# Tuning a minibinder against an Aureimonas restriction endonuclease

Target: MPSDLNLNLDRVTAALRSRRMPVDTEARLQAEIGAVLADMGIPVTAEYRLDQRNRIDFFADGIGIEAKIGGGRLSVWRQLERYAAFPSITALVLVGTVAVPSSISTCGGKPFRHVSVGAGWL

Starting binder: MIETHNLKTLAEAERAVARLNREGFRLALPDNGNTPISFVNLPDGRRRYAYIYQTRDGSYKLMMYDRRLR

Predicted complex (target, then binder):
């Protein structure tokens, strides 16, 4: 059996992929992500502070979840790499419109999943 | 609909948490960056979610939103 982290990461990723996400604002995207996570019954924290300068949109059982609409691919990736360096982060999920190659499954040496919303539009 | 409420002081944030917890939420003021999400079920079949976090300037923000279940 995979570890509990891998099972929870797969469950979180599947739950997020099963929901049609609003893409009109990051605030609406974040609200829907938060609702999905809270409804799963996993303890979830919004606006999780990693340090005085770094905050990730959601944190659940070691999994950091970041919502992003727009922004440059490199800037977003560098942000995720910074988050991956924190010991409390054991896996990362990016939910949003920014393209990430499907072959990428790690970020900063930690498991990574991409949930594309609005992919292929424009 | 998403509601955002700016709470300028700790006292305002404490009062907001106490009020929402009387309504059935399980909120806490942010401590070391943790801001749990809580929800209640409304009689009309909606679920109302809430959380509170501290902004960089030291004030607080209360986020609330409703979602219909199914």
């Amino acid at each position: 059996m995979p570890s509990d982290l891998n099972l929870n990461l797969d469950r979180v990723t599947a739950a997020l992929r099963s929901r049609r996400m609003p893409v009109d604002t990051e605030a609406r995207l974040q609200a829907e992500i938060g609702a999905v996570l809270a409804d799963m019954g996993i303890p979830v924290t919004a606006e999780y502070r990693l340090d005085q300068r770094n905050r990730i949109d959601f944190f659940a059982d070691g999994i950091g979840i970041e919502a992003k609409i727009g922004g440059g691919r490199l800037s977003v990736w560098r942000q995720l790499e910074r988050y991956a360096a924190f010991p409390s982060i054991t896996a990362l999920v990016l939910v949003g419109t920014v393209a990430v190659p499907s072959s990428i499954s790690t970020c900063g040496g930690k498991p990574f999943r991409h949930v594309s919303v609005g992919a292929g539009w424009l | 609909m998403i509601e955002t409420h700016n709470l300028k002081t700790l006292a305002e944030a404490e009062r907001a948490v106490a009020r929402l917890n009387r309504e059935g939420f399980r909120l806490a003021l942010p401590d070391n960056g943790n801001t749990p999400i809580s929800f209640v079920n409304l009689p009309d079949g909606r679920r109302r979610y809430a959380y509170i976090y501290q902004t960089r300037d030291g004030s607080y923000k209360l986020m609330m939103y409703d979602r219909r279940l199914r």

The target was a restriction endonuclease from *Aureimonas phyllosphaerae*, possibly a single domain of it. The 70-residue binder lay against a target helix, from Ala27 to Asp39, and the neighboring strand around Val44 and Ala46. All structures and outcomes here were computed, and none was tested in the lab.

Each candidate changed the binder and was compared with the parent, the best design up to that point.

## Isoleucine 37 to leucine

Ile37 lay against the target's Gly34, Ala38, Val44, Ala46 and Phe58, and paired with Val44 through the backbone. Leucine was predicted to be neutral and was not adopted. It touched only Gly34 and Val44 but preserved the backbone hydrogen bond, so a similar aliphatic side chain apparently sufficed.

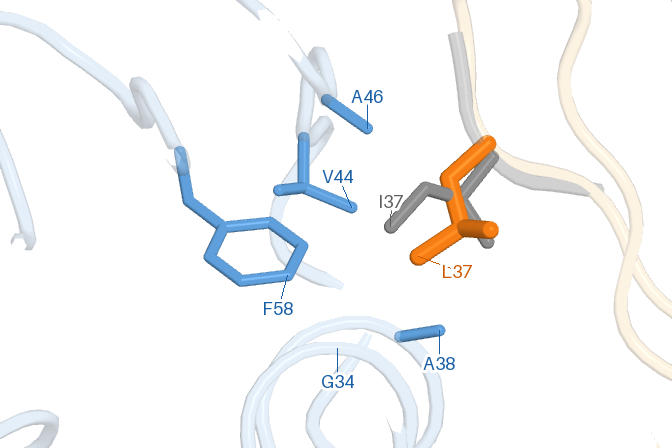
Isoleucine 37 to leucine near target Gly34, Val44 and Phe58, with the old side chain gray, the new one orange and target residues blue. Only one of the repeated predictions is pictured each time, with dashes for its possible hydrogen bonds; a bond that most other predictions lack is treated as absent in the text.

## Asparagine 32 to arginine

Asn32, in a loop, only grazed the target's Arg49. With arginine, predicted affinity was higher, and this candidate became the parent. Arg32 made no lasting target contact, leaving the gain unexplained.

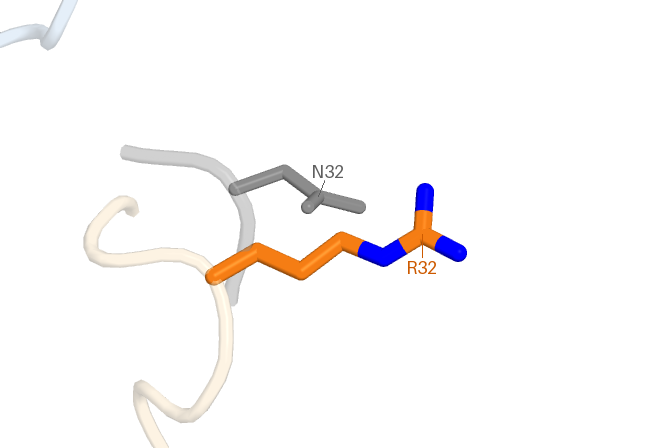
Asparagine 32 to arginine, with no target residue near enough to draw.

## Arginine 47 to methionine

Arg47 formed a salt bridge with the target's Asp39. Methionine scored far below the parent, and the binder could not be placed reliably. The charge pair probably anchored it.

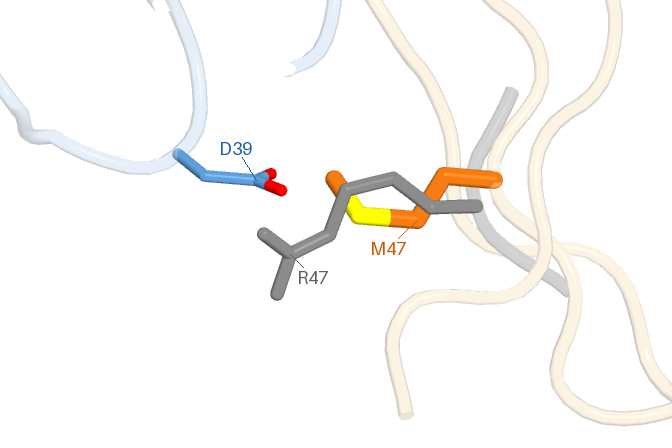
Arginine 47 to methionine beside target Asp39.

## Isoleucine 2 to valine, arginine 47 to leucine, arginine 56 to glutamine

Ile2 rested on the target's Ala27, Arg28 and Ala31, Arg47 paired with its Asp39, and Arg56 hydrogen-bonded to its Arg53 backbone. This candidate was a much poorer predicted binder, with an uncertain position. Losing the salt bridge could explain that, though the other changes may have contributed.

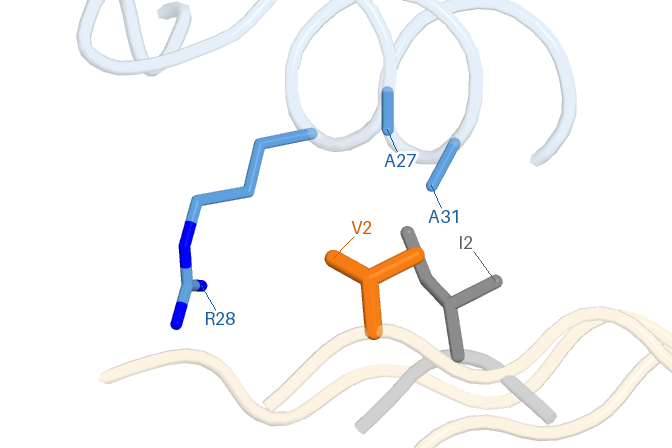
Isoleucine 2 to valine beside target Ala27, Arg28 and Ala31.

## Isoleucine 2 to asparagine, arginine 67 to aspartate

Ile2 covered one end of the target helix. Arg67 touched the target's Ala35 and formed salt bridges with its Glu32 and Asp39, while sitting near its Arg19. Predicted affinity was far lower, and no dependable complex emerged. Either a polar residue on a hydrophobic patch or an acid facing two acids could have been responsible.

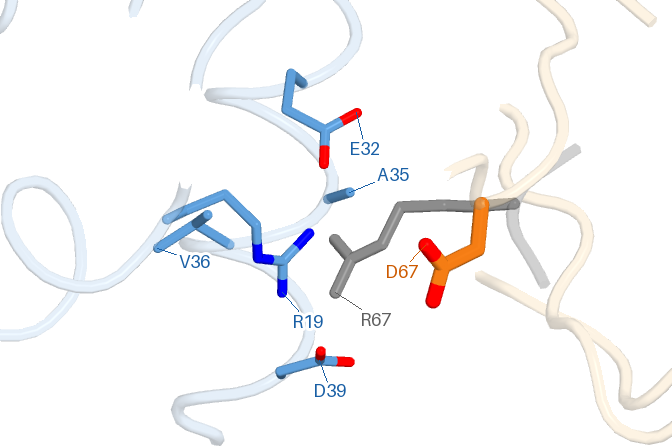
Arginine 67 to aspartate among target Arg19, Glu32 and Asp39.

## Proline 30 to aspartate, glutamine 54 to arginine

Pro30 had no regular target contact, and Gln54 made a backbone hydrogen bond with the target's Arg55. The pair scored above the parent and was carried forward.

Asp30 made no steady contact either, while Arg54 kept the bond but approached the like-charged target Arg49. Elsewhere, binder Arg32 replaced Asn34 against the target's Tyr48, hydrogen-bonding to it and to the Arg49 backbone. This loop rearrangement may explain the gain, though neither change was tested alone.

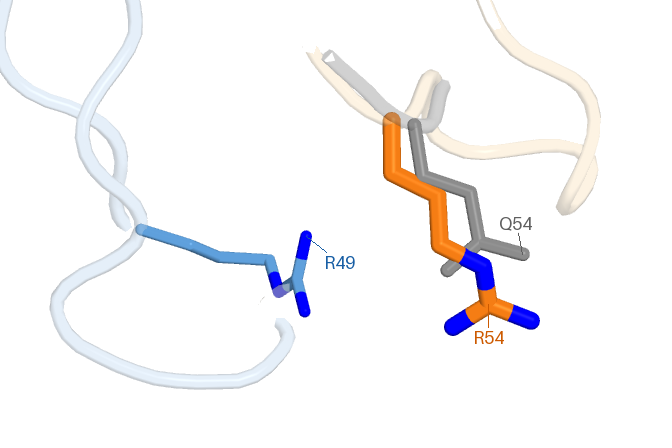
Glutamine 54 to arginine near target Arg49.

## Proline 36 to leucine, tyrosine 65 to phenylalanine, leucine 69 to alanine

Pro36 brushed the target's Val44 and Thr45, Tyr65 touched its Ala31 and hydrogen-bonded to that backbone, and Leu69 had no stable contact. Together the changes were predicted to be beneficial, and all three joined the parent.

Leu36 settled against target Pro43 and Val44, Phe65 covered Ala31 and Ala35, and Ala69 remained uninvolved. Added hydrophobic contact was a plausible cause, but the credit could not be divided.

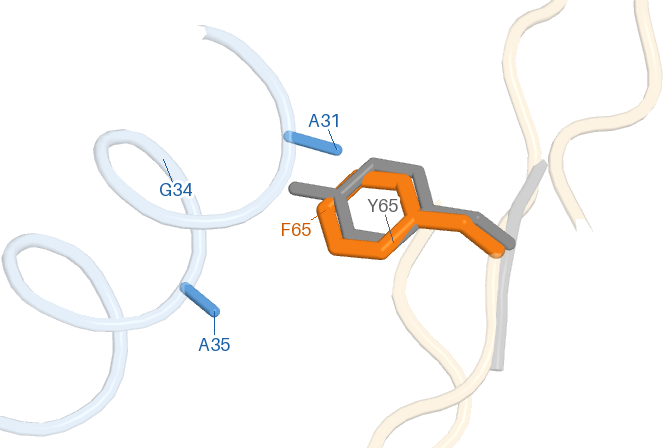
Tyrosine 65 to phenylalanine over target Ala31, Gly34 and Ala35.

## Leucine 36 to phenylalanine, isoleucine 37 to tyrosine

Leu36 met the target's Pro43 and Val44, and Ile37 sat between its helix and strand. The aromatic pair scored below the parent. Phe36 added target Thr45 and Tyr37 added Ala35, but binder Ile2 lost hold of Arg28 and Ala31. The bulkier rings may have shifted the binder.

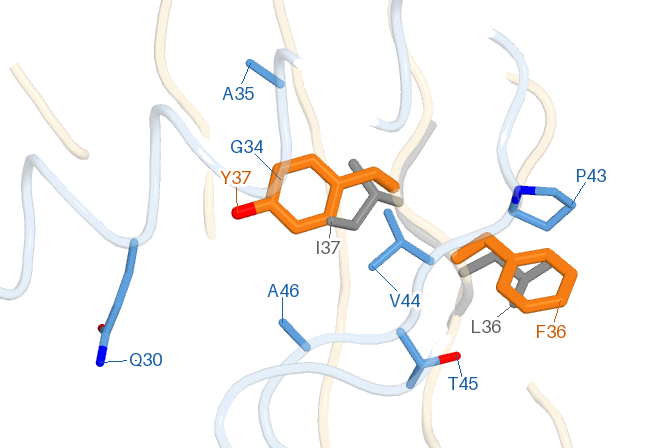
Leucine 36 to phenylalanine and isoleucine 37 to tyrosine near target Gly34, Pro43 and Val44.

## Isoleucine 37 to phenylalanine

The parent's Ile37 touched target Gly34, Ala38, Val44 and Phe58. Phenylalanine made a poorer predicted binder. It kept the backbone bond and traded Ala38 for Ala46, while binder Arg70 moved against the target's Arg19. A ring seemed to fit less well here, and the adjacent positive charges may have added a cost.

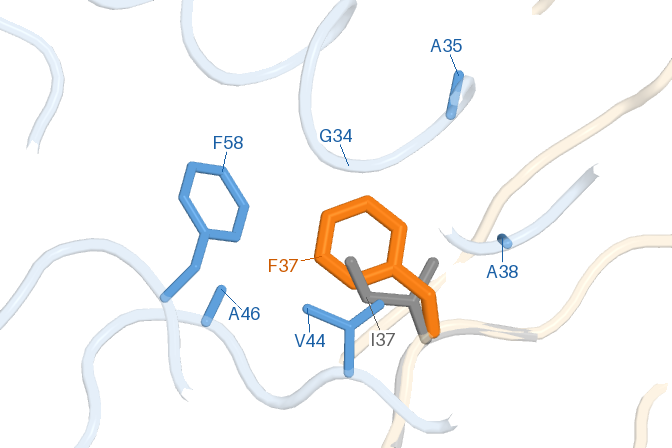
Isoleucine 37 to phenylalanine among target Gly34, Val44, Ala46 and Phe58.

## Leucine 36 to asparagine, phenylalanine 65 to methionine

Leu36 covered the target's Pro43 and Val44, and Phe65 its Ala31 and Ala35. Predicted affinity fell sharply. Asn36 only skimmed Val44 and Met65 retained just Ala31. Binder Ile2 also lost target Ala27, and Arg67 lost Ala35. Thinner hydrophobic coverage was the likely cause.

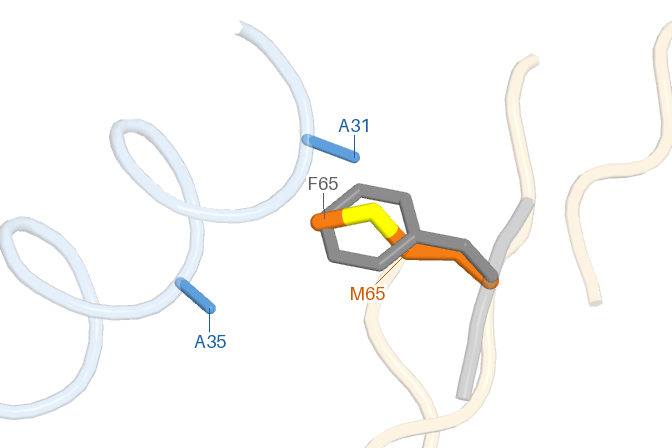
Phenylalanine 65 to methionine over target Ala31 and Ala35.

## Tyrosine 51 to phenylalanine, arginine 67 to asparagine

Tyr51 leaned on the target's Ala46, and Arg67 bridged its Glu32 and Asp39. This candidate scored about level with the parent, which stayed in place. Phe51 still touched Ala46, whereas Asn67 had no persistent contact. Arg67's salt bridges therefore looked dispensable, perhaps because repulsion from target Arg19 offset them.

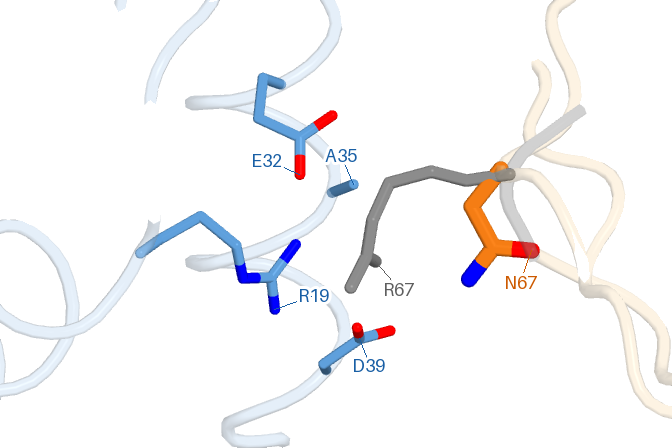
Arginine 67 to asparagine near target Arg19, Glu32 and Asp39.

## Isoleucine 37 to lysine

Ile37 occupied the nonpolar spot lined by the target's Gly34, Ala38, Val44 and Phe58. Lysine was predicted to be strongly deleterious, leaving the binding position unresolved. Burying a charge there would probably be costly.

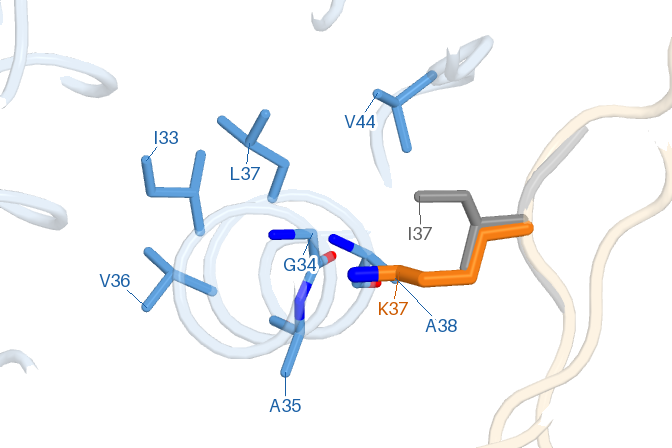
Isoleucine 37 to lysine, overlaid on the parent's pose, near target Gly34, Ala38 and Val44.

## Leucine 36 to tryptophan, arginine 47 to methionine, tyrosine 49 to lysine

Leu36 touched the target's Pro43 and Val44, and Arg47 its Asp39. Tyr49 lay across target Ala35, Ala38 and Asp39, hydrogen-bonding to the last. The candidate scored far below the parent and had no trustworthy placement. Methionine 47 had done the same alone, so little could be learned about the other changes.

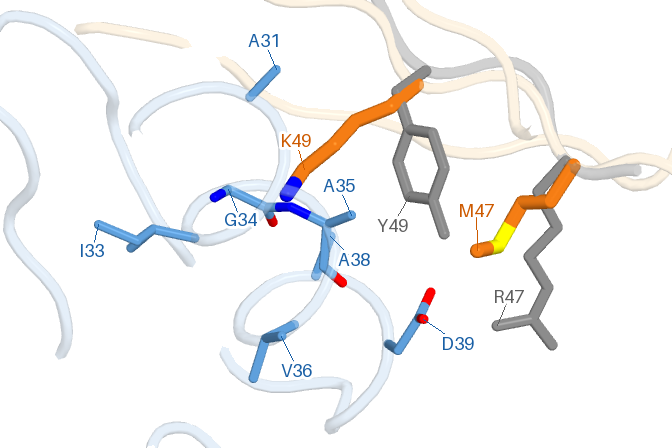
Arginine 47 to methionine and tyrosine 49 to lysine, overlaid on the parent's pose, near target Ala35, Ala38 and Asp39.

## Arginine 47 to glutamine, arginine 67 to histidine

Both arginines paired with the target's Asp39, and Arg67 also reached its Glu32 and Ala35. Predicted affinity was much lower. His67 hydrogen-bonded to Glu32 and touched Ala35, but Gln47 found no steady partner. Asp39 had lost both salt bridges, and the earlier candidates suggested that Arg47's mattered more.

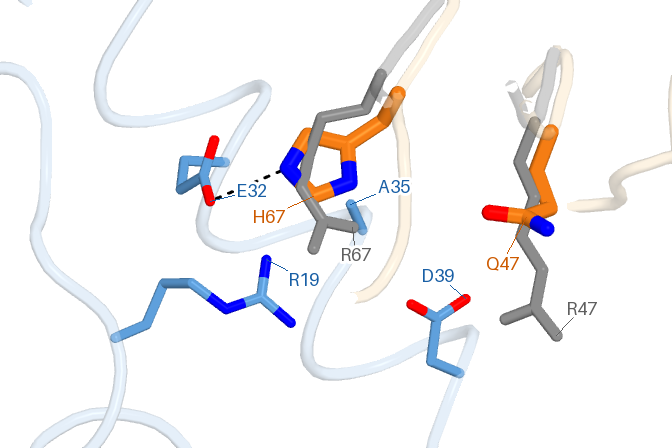
Arginine 47 to glutamine and arginine 67 to histidine near target Glu32, Ala35 and Asp39.

## Isoleucine 37 to tyrosine, tyrosine 49 to tryptophan

Ile37 and Tyr49 both touched the target's Ala38, and Tyr49 hydrogen-bonded to its Asp39. The result was a far poorer predicted binder with no well-defined complex. Two larger side chains may have crowded the helix, and tryptophan lacks tyrosine's hydroxyl.

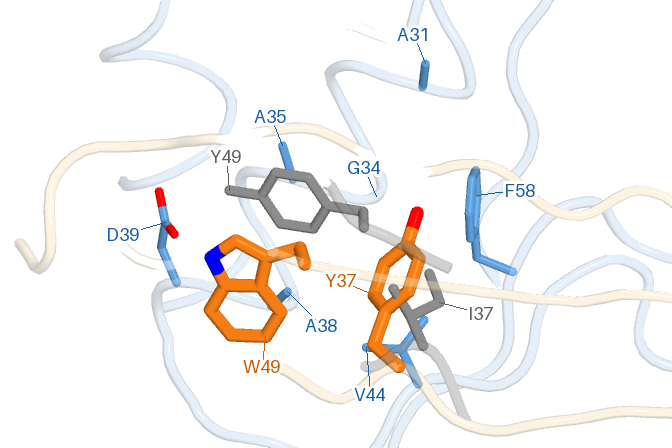
Isoleucine 37 to tyrosine and tyrosine 49 to tryptophan near target Gly34, Ala38 and Asp39.

## Isoleucine 2 to histidine, leucine 36 to glutamate, tyrosine 51 to isoleucine

Ile2 contacted the target's Ala27, Arg28 and Ala31, Leu36 its Pro43 and Val44, and Tyr51 its Ala46. The combination was predicted to be highly deleterious, and its placement was uncertain. Making two hydrophobic contacts polar may have hurt, though no change was isolated.

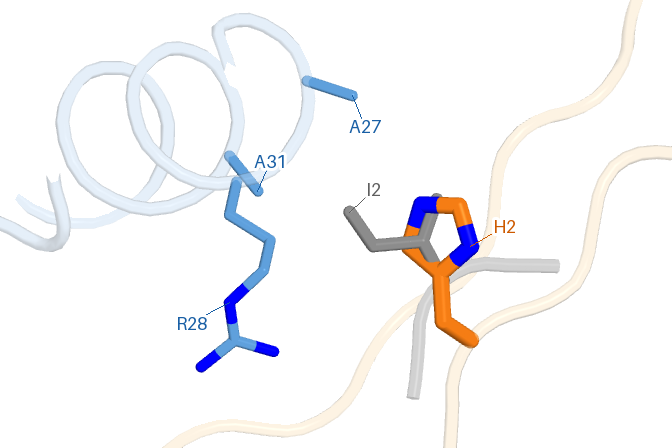
Isoleucine 2 to histidine, overlaid on the parent's pose, beside target Ala27, Arg28 and Ala31.

## What the predictions favor

The best design carried Asp30, Arg32, Leu36, Arg54, Phe65 and Ala69. It was a far better predicted binder than the start, with a confidently modelled interface.

Final binder: MIETHNLKTLAEAERAVARLNREGFRLALDDRGNTLISFVNLPDGRRRYAYIYRTRDGSYKLMMFDRRAR

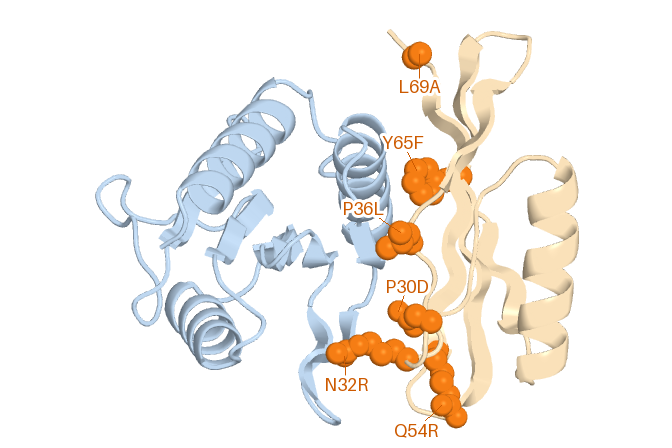
The final complex, with the target pale blue, the binder pale orange and the changed side chains as orange spheres.

The predictions most clearly favor arginine at binder position 47, facing target Asp39, and an aliphatic residue at 37, where isoleucine and leucine both served. Arginine was also preferred at 32, which ended up against target Tyr48.

Evidence from combined changes supports hydrophobic cover by binder Ile2, Leu36 and Phe65, and keeping Tyr49 beside target Asp39. Binder positions 51 and 67 tolerated phenylalanine and asparagine together.

The predictions argue against an uncharged residue at 47 and a ring or lysine at 37. Less certainly, they also disfavor polar residues at 2 and 36 and an acid at 67.